# An antibody against the phosphocarrier protein HPr

The target is HPr from Thermosulfurimonas, a phosphoryl carrier of the bacterial phosphotransferase system.

Target sequence: MKIEEEIEIKGRLGLHARPAAKLAKALNGLKAQVLIGRGEKLVDARSILDVLTLAASAGTRLRIVAEGEEAEKALNEIKRVLEAYA

Starting antibody Fv: VH: QVQLVQSGAEVKKPGASVKVSCKASGYTFEDYLINWVRQATGQGLEWMGGMLPIDGSTGYAQKFQGRVTMTTNTAISTAYMELSSLRSEDTAVYYCVRLSTSPYEGDRHFYFDPWGQGTLVTVSS VL: QSVLTQPPSASGTPGQRVTISCSGSSSDFGRFTISWYQQLPGTAPKLLIYSNNKRPSGVPDRFSGSKSGTSASLAIGGLQSEDEADYYCAARDINRVLYTVFGGGTRLTVL

Predicted structure:
Amino acid sequence: MKIEEEIEIKGRLGLHARPAAKLAKALNGLKAQVLIGRGEKLVDARSILDVLTLAASAGTRLRIVAEGEEAEKALNEIKRVLEAYA
Amino acid sequence: QVQLVQSGAEVKKPGASVKVSCKASGYTFEDYLINWVRQATGQGLEWMGGMLPIDGSTGYAQKFQGRVTMTTNTAISTAYMELSSLRSEDTAVYYCVRLSTSPYEGDRHFYFDPWGQGTLVTVSS
Amino acid sequence: QSVLTQPPSASGTPGQRVTISCSGSSSDFGRFTISWYQQLPGTAPKLLIYSNNKRPSGVPDRFSGSKSGTSASLAIGGLQSEDEADYYCAARDINRVLYTVFGGGTRLTVL
């Protein structure tokens, strides 16, 4: 199962270290490969340092690609984490 | 009020190791990368590497790969840099520095602030 | 391999305006953001300019930064004797967010 969705970063501090760490933690143990990115750059959403390379400030539109048995659950967890920083 | 306070000067022989500490205060330690920058006497600034305390991720300059280890103890807001197989050209002042970003920028821009006071490491035979 | 080139020295008299350049070695210099650091003799570096042209609180407005195309500049107006220091530019490597490149530094003398 492969799901793709675009999400706008709304938190005033953007996708900084704390939300990036929460994303990685929320995906822990889920049976899905998750990529997050902008433009042509997609990185592993479980990699905090790679997520930080996106330099996603408030208003940045990010593409989420989730693939695997739990792809929908992984996408929902990402939305939940990012919503908490809106 | 944000501060980085480093351990004292060290004198080492070639082949030894040194471990410099950097105690942070005045901010949420886990949220920011700590970087290490060195400066040999009369020379410029040289970036060594950085690490993210919240998960222990590190990135080292190629020159120091295999010789440098950066760690933290988050319970006491302290970062460490260990450099092994010391040579005379490793004589330098070693700085810890926080990698910061402005919360008011549209795009995130990283910069070094604050800096620790520096730790002189002298390697002599 | 990224290189930032600064003149090794600069000088001026009190009240003058002096500029210090910082040049990248590639055409993609426009994608970097530049920060500037002042290092007074015997002290740690201190942030002077971030995001190409922004001043942190406590930095006098006679310090200004700019960036265009292939280079960046630090300008110091109304030069004062306490401005005698080493000045470093730094850029973040676009492809490796952890990596930072420093310029070679410029020693400013005030006469």
């Amino acid at each position: 199962m492969k799901i793709e969705e675009e999400i706008e970063i709304k938190g005033r501090l953007g996708l900084h270290a704390r939300p990036a760490a929460k994303l990685a933690k929320a995906l822990n143990g889920l049976k899905a490969q998750v990529l997050i990115g902008r433009g042509e750059k997609l990185v592993d959403a479980r990699s905090i340092l790679d997520v930080l390379t996106l330099a996603a400030s408030a208003g940045t539109r990010l593409r989420i690609v989730a693939e695997g048995e739990e792809a929908e659950k992984a996408l929902n967890e990402i939305k939940r984490v990012l919503e908490a920083y809106a | 009020q944000v501060q980085l306070v480093q351990s004292g000067a060290e004198v080492k022989k070639p082949g030894a190791s040194v471990k410099v500490s950097c105690k942070a205060s005045g901010y949420t330690f886990e949220d920011y990368l700590i970087n290490w920058v060195r400066q040999a006497t009369g020379q410029g600034l040289e970036w060594m590497g950085g690490m993210l305390p919240i998960d222990g991720s590190t990135g080292y300059a190629q020159k120091f790969q295999g010789r440098v280890t950066m760690t933290t103890n988050t319970a006491i807001s302290t970062a460490y840099m260990e450099l092994s197989s010391l040579r005379s050209e490793d004589t330098a002042v070693y700085y810890c520095v926080r990698l910061s970003t402005s919360p008011y920028e549209g795009d995130r821009h990283f910069y070094f602030d604050p800096w620790g006071q520096g730790t002189l490491v002298t390697v002599s035979s | 391999q990224s290189v930032l080139t600064q003149p090794p020295s600069a000088s001026g008299t009190p009240g003058q305006r002096v500029t210090i350049s910082c040049s990248g070695s590639s055409s993609d210099f426009g994608r970097f953001t530049i920060s500037w650091y002042q290092q007074l003799p015997g002290t740690a570096p201190k942030l002077l300019i971030y995001s190409n042209n922004k001043r942190p609180s406590g930095v006098p407005d006679r310090f200004s930064g700019s960036k265009s195309g292939t280079s960046a500049s630090l300008a110091i107006g109304g030069l004062q004797s306490e401005d005698e220091a080493d000045y470093y530019c730094a850029a973040r490597d676009i492809n490796r967010v952890l990596y930072t490149v420093f310029g070679g530094g410029t020693r400013l003398t005030v006469l």

The site spans the loop and helix from HPr Leu13 to Ala21, and a second helix and loop from Ile48 to Ser57. Antibody residues are labeled VH or VL, and numbering is sequential along each chain. All structures and binding changes here are computed predictions, not observations. Each round builds on the current lead, the best design so far.

## The loops around the HPr helices

Round 1 makes VH Thr28→Arg + VH Arg108→Ser + VL Leu98→Phe. The old residues respectively graze HPr Arg18, rest against HPr His16, Ala55 and Ser57, and meet HPr Leu49. The combination likely disfavors complex formation, by prediction. No reliable pose emerges, so the cause stays open.

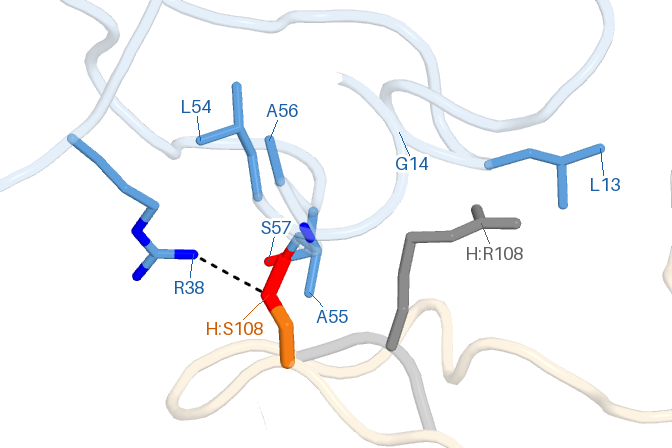
VH Arg108→Ser near HPr Ala55 and Ser57, with the old side chain gray, the new one orange and target residues blue. In every panel, a dashed line is a polar contact in that particular model; the description keeps to bonds found in a majority of the models.

Round 2 tries VH Leu52→Met + VH Ile54→Gly + VL Leu98→Ile. Both leucines contact HPr Leu49, the VH one also reaching Ile48, while VH Ile54 covers HPr Ala21. The prediction is that this may render the antibody a less potent binder. The pose is uncertain, but glycine plausibly leaves a hydrophobic contact unfilled.

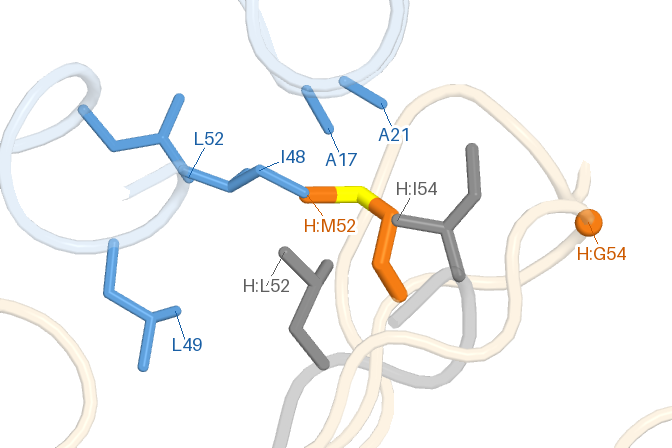
VH Leu52→Met + VH Ile54→Gly beside HPr Ala21, Ile48 and Leu49.

Round 3 isolates VH Arg108→Tyr, at the position facing HPr His16, Ala55 and Ser57. Under this change, predicted binding is better, and the design becomes the current lead. Tyrosine keeps the His16 and Ala55 contacts. An uncharged ring probably suits this patch because it avoids the cost of partly burying a charge.

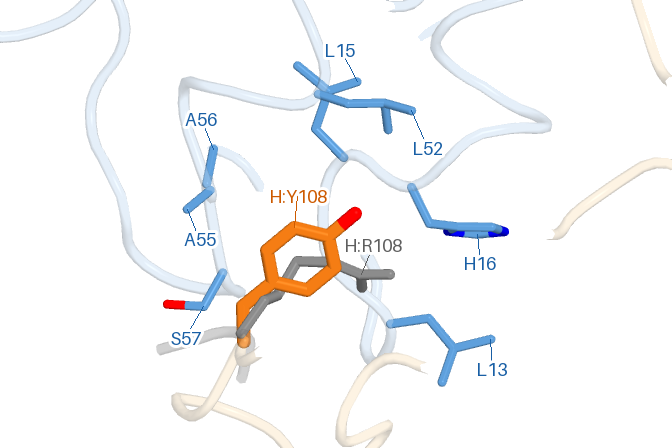
VH Arg108→Tyr among HPr His16, Ala55 and Ser57.

Round 4 adds VH Asp107→Glu + VH Phe110→Trp + VL Tyr99→Phe. The first two only brush HPr Ser57 and Leu52, respectively, and the third has no lasting contact. The modeled complex suggests tighter binding, so all three carry forward. VH Glu107 forms a backbone hydrogen bond to HPr Ser57, VH Trp110 settles against HPr Leu52, and VH Tyr108 gains a hydrogen bond to the HPr Leu15 backbone. VL Phe99 remains unengaged. CDR-H3 may be better seated, though no single change can be credited.

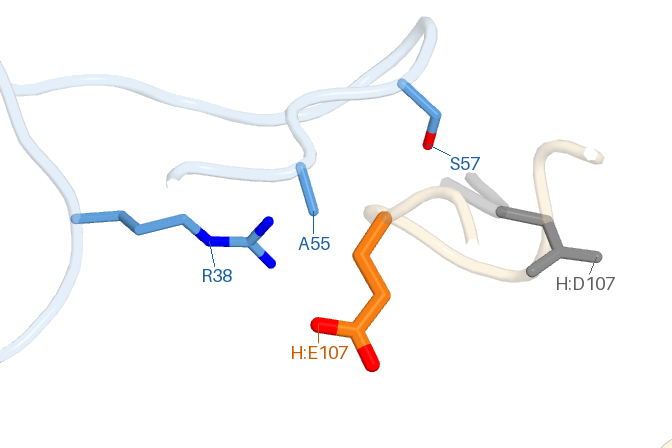
VH Asp107→Glu near HPr Arg38, Ala55 and Ser57, with the old binder laid onto the new pose.

## HPr Arg18 and the CDR-L3 side

Round 5 makes VH Glu30→Gln + VL Arg96→Glu + VL Leu98→Ala. VH Glu30 forms a salt bridge with HPr Arg18, VL Arg96 skims HPr Thr53, and VL Leu98 meets HPr Leu49. The set is predicted to strongly disfavor complex formation. The model cannot place the antibody reliably; losing both a charge pair and hydrophobic bulk could explain the drop.

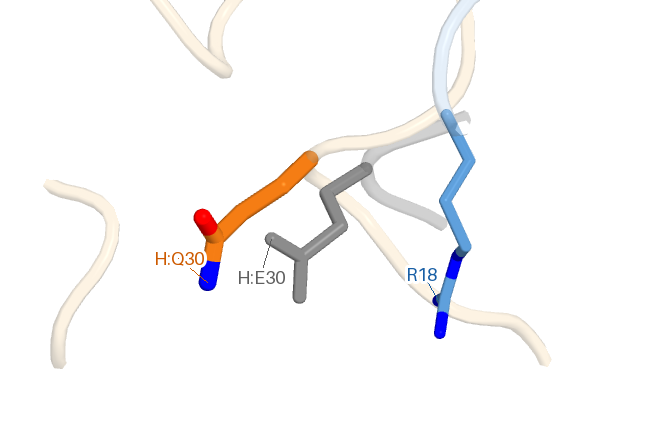
VH Glu30→Gln beside HPr Arg18.

Round 6 changes that salt-bridging residue alone, with VH Glu30→Tyr. This may render the antibody less potent than the current lead, the model predicts. Tyrosine only grazes HPr Arg18, which suggests that the negative charge is what matters here.

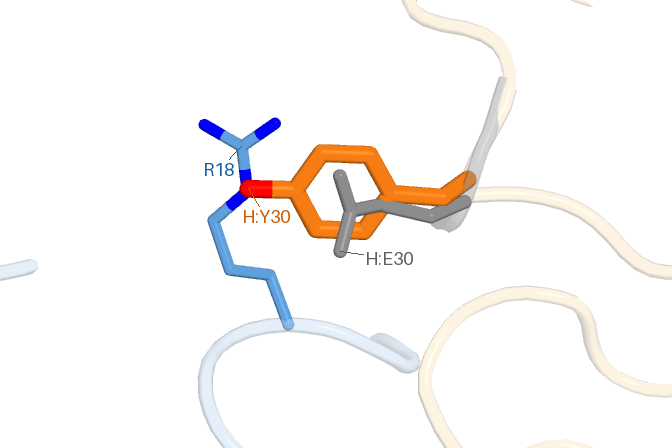
VH Glu30→Tyr beside HPr Arg18.

Round 7 tries VL Ile94→Thr + VL Arg96→Met + VL Leu98→Phe. The first two lie loosely by HPr Thr53, VL Ile94 also brushing HPr Lys41, and the leucine contacts HPr Leu49. Under these changes, computed binding is far worse. Without a dependable pose, the three effects cannot be separated.

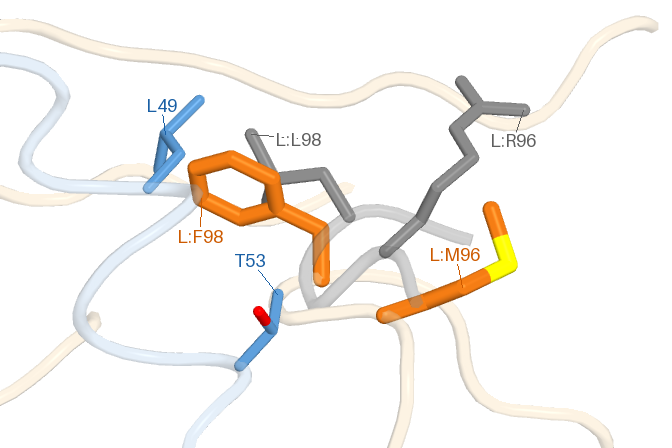
VL Leu98→Phe + VL Arg96→Met near HPr Leu49 and Thr53.

Round 8 is VH Asp31→Ser, replacing a residue that lies against HPr His16 and forms a salt bridge with Arg18. The model suggests that this greatly loosens binding. It finds no convincing pose, but serine cannot pair charges with arginine, so this salt bridge is probably an anchor.

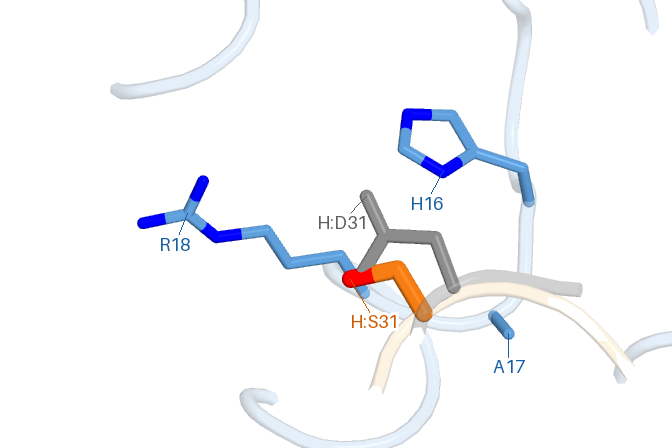
VH Asp31→Ser near HPr His16, Ala17 and Arg18.

## CDR-H3 and its neighboring loops

Round 9 makes VH Pro103→Gln + VH Glu107→Leu + VH Trp110→Val. The proline brushes HPr Arg12 and Ser57, the glutamate has its backbone hydrogen bond to HPr Ser57, and the tryptophan meets HPr Leu52. By prediction, the set likely disfavors complex formation. VH Gln103 contacts HPr Ser57 and hydrogen-bonds to the Ala58 backbone. However, VH Leu107 loses its hydrogen bond, VH Val110 disengages, and VH Tyr108 releases HPr Leu15. These losses apparently outweigh the gain.

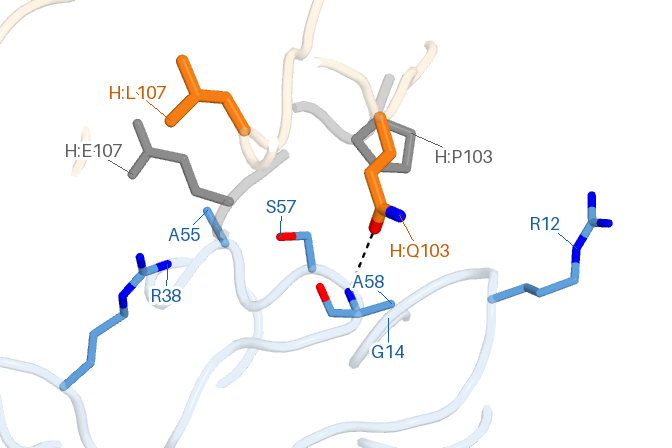
VH Pro103→Gln + VH Glu107→Leu near HPr Arg12, Ser57 and Ala58.

Round 10 is VH Tyr108→Phe. The tyrosine lies along HPr Leu15 and Ala55 to Ser57, hydrogen-bonding to the Leu15 and Ala55 backbones. The change is predicted to leave the antibody about equally potent, and tyrosine stays. Phenylalanine contacts HPr Gly14, His16, Ala55 and Ala56 without those bonds, so nonpolar packing seems to serve about as well.

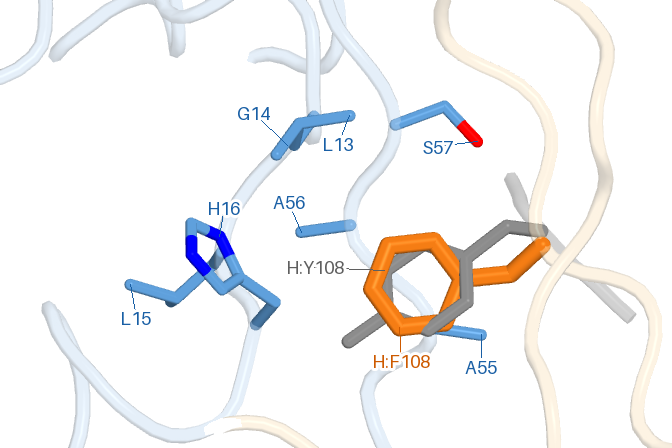
VH Tyr108→Phe between HPr Leu15, His16 and Ala55.

Round 11 tries VH Ile54→Thr + VH Gly106→Asp + VL Val97→Ile. These respectively cover HPr Arg18 and Ala21, form a backbone hydrogen bond to HPr Ser57, and contact HPr Leu49 and Leu52. Under the trio, predicted binding is much worse. No trustworthy pose results, though a side chain replacing glycine might strain CDR-H3.

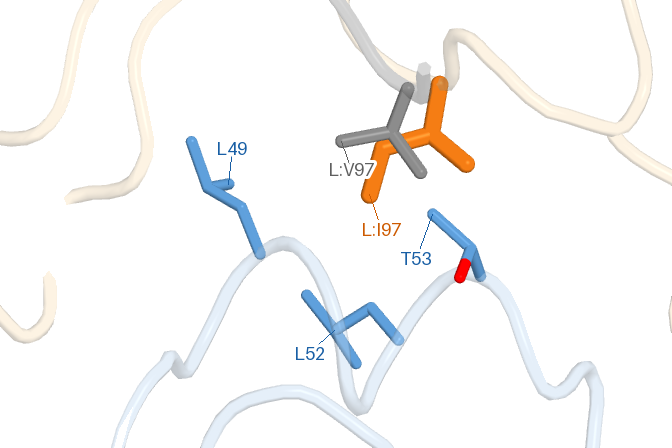
VL Val97→Ile near HPr Leu49, Leu52 and Thr53.

Round 12 makes VH Tyr108→Ile + VH Trp110→Phe + VL Thr100→Glu. The tyrosine bridges HPr Leu15 and Ala55 to Ser57, the tryptophan rests on HPr Leu52, and the threonine has no persistent contact. The modeled complex suggests much tighter binding, and this becomes the current lead.

VH Ile108 fits against HPr Gly14 and Ala55 to Ser57, keeping the backbone-to-backbone hydrogen bond with Ala55. The restored VH Phe110 only brushes HPr Leu52 and Ala55, and VL Glu100 stays unengaged. Elsewhere, VL Ile94 gains a backbone hydrogen bond to HPr Lys41, while VH Leu52 leaves HPr Ile48. Smaller side chains may let the loops seat better, but the credit belongs to the set.

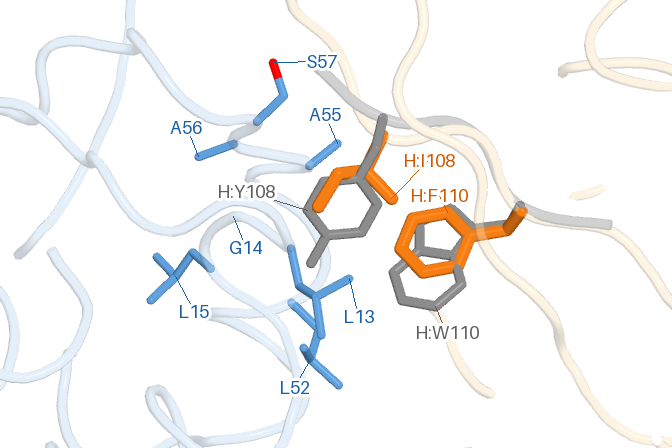
VH Tyr108→Ile + VH Trp110→Phe near HPr Gly14, Leu52 and Ala55.

Round 13 tries VH Leu52→Ile + VH Gly106→Thr + VH Ile108→Arg. The leucine contacts HPr Ala17 and Leu49, the glycine backbone hydrogen-bonds to HPr Arg38 and Ser57, and the isoleucine lies between HPr Gly14 and Ala55. The set is expected to strongly disfavor complex formation. VH Arg108 bonds to the HPr Leu13 and Ala55 backbones, and VH Ile52 meets HPr Ile48 and Leu49. But VH Thr106 loses the glycine's hydrogen bonds, and VH Asp31 shifts its packing from HPr Arg18 to His16. Those disruptions and the returning charge may outweigh the new contacts.

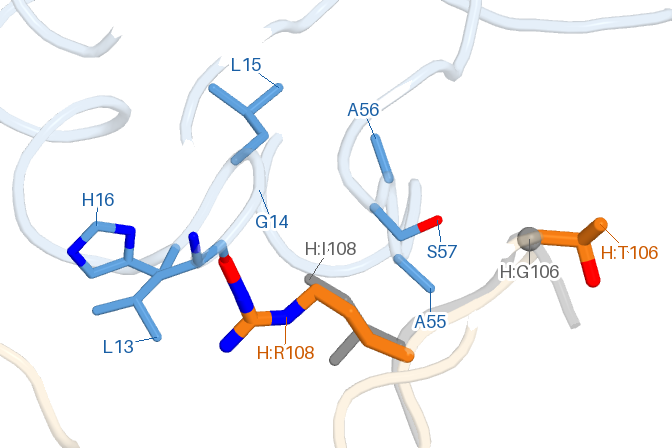
VH Ile108→Arg + VH Gly106→Thr near HPr Leu13, Ala55 and Ser57.

## The face around HPr Leu49

Round 14 makes VH Leu33→Tyr + VH Leu52→Val + VH Asp55→Glu. The first grazes HPr Leu49 and Leu52, the second contacts HPr Ala17 and Leu49, and the third lies against HPr Ile48. The prediction is that this may render the antibody far less potent. The pose is unresolved, so a poorer fit to this helix is only a guess.

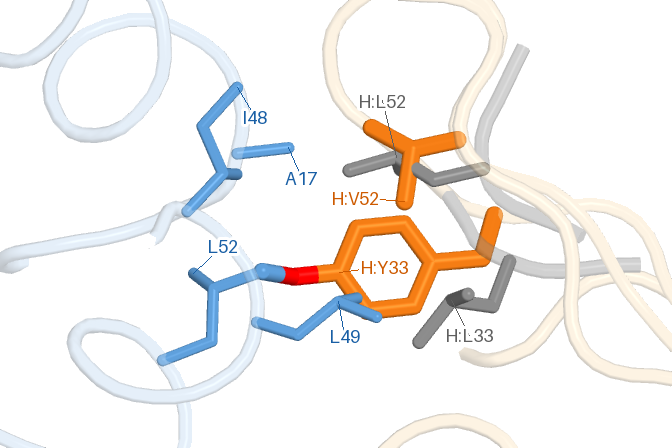
VH Leu52→Val + VH Leu33→Tyr near HPr Ala17, Leu49 and Leu52.

Round 15 is VH Ser57→Arg, at a residue touching HPr Leu49. Under this change, modeled binding is worse. Arginine keeps the contact, but VH Leu52 slips from HPr Leu49 to Ile48. A long, charged side chain probably crowds this hydrophobic patch.

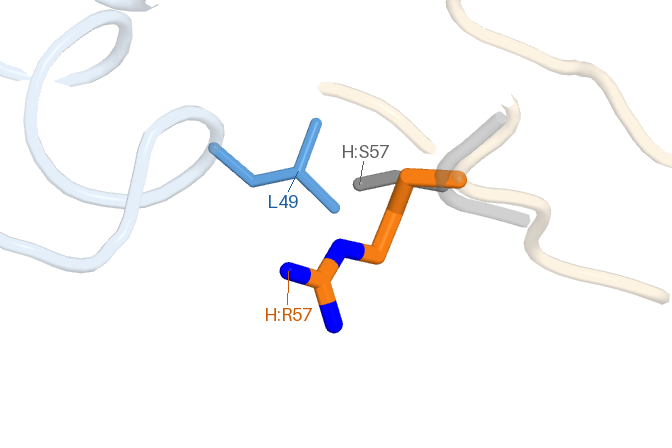
VH Ser57→Arg beside HPr Leu49.

## The CDR-H3 backbone and the edges of the site

Round 16 tries VH Gly106→Pro + VH Phe110→Trp + VL Leu98→Pro. The glycine bonds to HPr Arg38 and Ser57, the phenylalanine skims HPr Leu52 and Ala55, and the leucine meets HPr Leu49. The modeled complex suggests much looser binding. VH Trp110 lies more firmly on HPr Leu52, but VH Pro106 keeps only the Ser57 bond, VH Glu107 loses its own, and VL Pro98 scarcely reaches HPr Leu49. The rigid prolines may distort both loops.

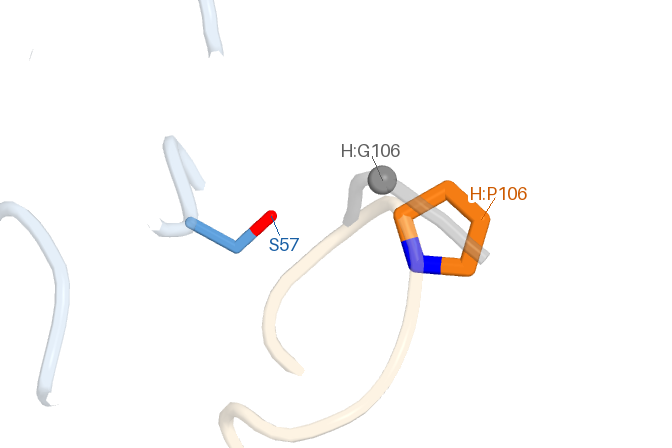
VH Gly106→Pro beside HPr Ser57.

Round 17 makes VH Gly106→Tyr + VH Glu107→Gly + VH Ile108→Pro, replacing the stretch whose backbone hydrogen-bonds to HPr Arg38, Ser57 and Ala55. The set is predicted to heavily disfavor complex formation. All those bonds vanish, leaving glancing contacts with HPr Thr53, Ala55 and Thr60. Proline has no amide hydrogen to donate, and the stretch probably loses its matching shape.

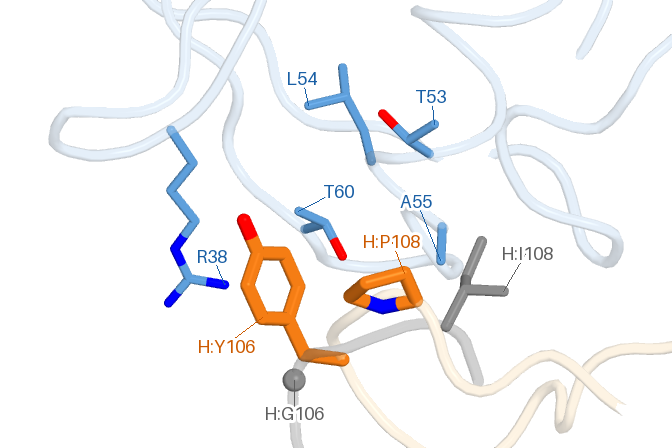
VH Ile108→Pro + VH Gly106→Tyr near HPr Thr53, Ala55 and Thr60, with the old binder laid onto the new pose.

Round 18 tries VH Ile54→Phe + VH Phe110→Tyr + VL Ile94→Met. These respectively cover HPr Arg18 and Ala21, brush HPr Leu52 and Ala55, and form a backbone hydrogen bond to HPr Lys41. This may render the antibody far less potent, according to the model. VH Phe54 extends to HPr Lys22 and VH Tyr110 bonds to the HPr Leu52 backbone, but the Lys41 bond disappears and VH Leu52 leaves HPr Leu49. Added bulk may displace the existing contacts.

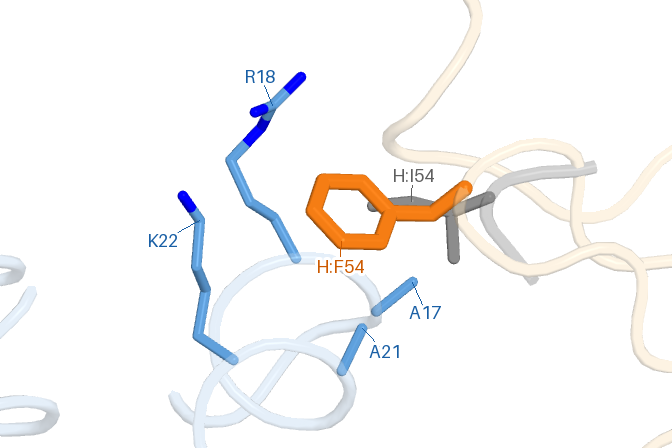
VH Ile54→Phe against HPr Arg18, Ala21 and Lys22.

## What HPr wants from a binder

The best design comes from round 12, with a confidently modeled interface and far better predicted binding than the start. It carries VH Asp107→Glu + VH Arg108→Ile + VL Tyr99→Phe + VL Thr100→Glu.

Final sequences: VH: QVQLVQSGAEVKKPGASVKVSCKASGYTFEDYLINWVRQATGQGLEWMGGMLPIDGSTGYAQKFQGRVTMTTNTAISTAYMELSSLRSEDTAVYYCVRLSTSPYEGEIHFYFDPWGQGTLVTVSS VL: QSVLTQPPSASGTPGQRVTISCSGSSSDFGRFTISWYQQLPGTAPKLLIYSNNKRPSGVPDRFSGSKSGTSASLAIGGLQSEDEADYYCAARDINRVLFEVFGGGTRLTVL

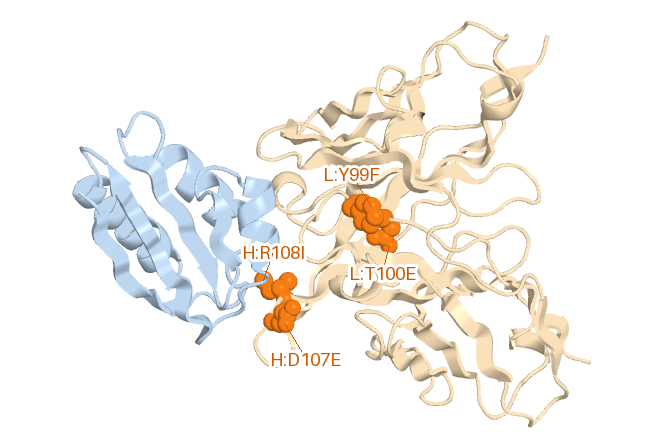
The final complex, with HPr pale blue, the antibody pale orange and side chains that differ from the start as orange spheres.

The predictions favor acidic residues at VH 30 and 31 to pair with HPr Arg18, each supported by a single change. They favor an uncharged, hydrophobic side chain at VH 108, with isoleucine in the best combination. VH Gly106, Glu107 and Ile108 together present backbone to HPr Arg38, Ser57 and Ala55.

The HPr helices appear to suit aliphatic residues, VH Leu52 and Ile54 and VL Val97 and Leu98, although these are only ever changed in combination. A small residue at VH 57 is favored beside HPr Leu49, and VL Ile94 and Asn95 hydrogen-bond to HPr Lys41.

The predictions argue against neutralizing either acid facing HPr Arg18, placing arginine at VH 57 or 108, and, less directly, replacing VH Gly106 or putting proline into the contacting loop tips.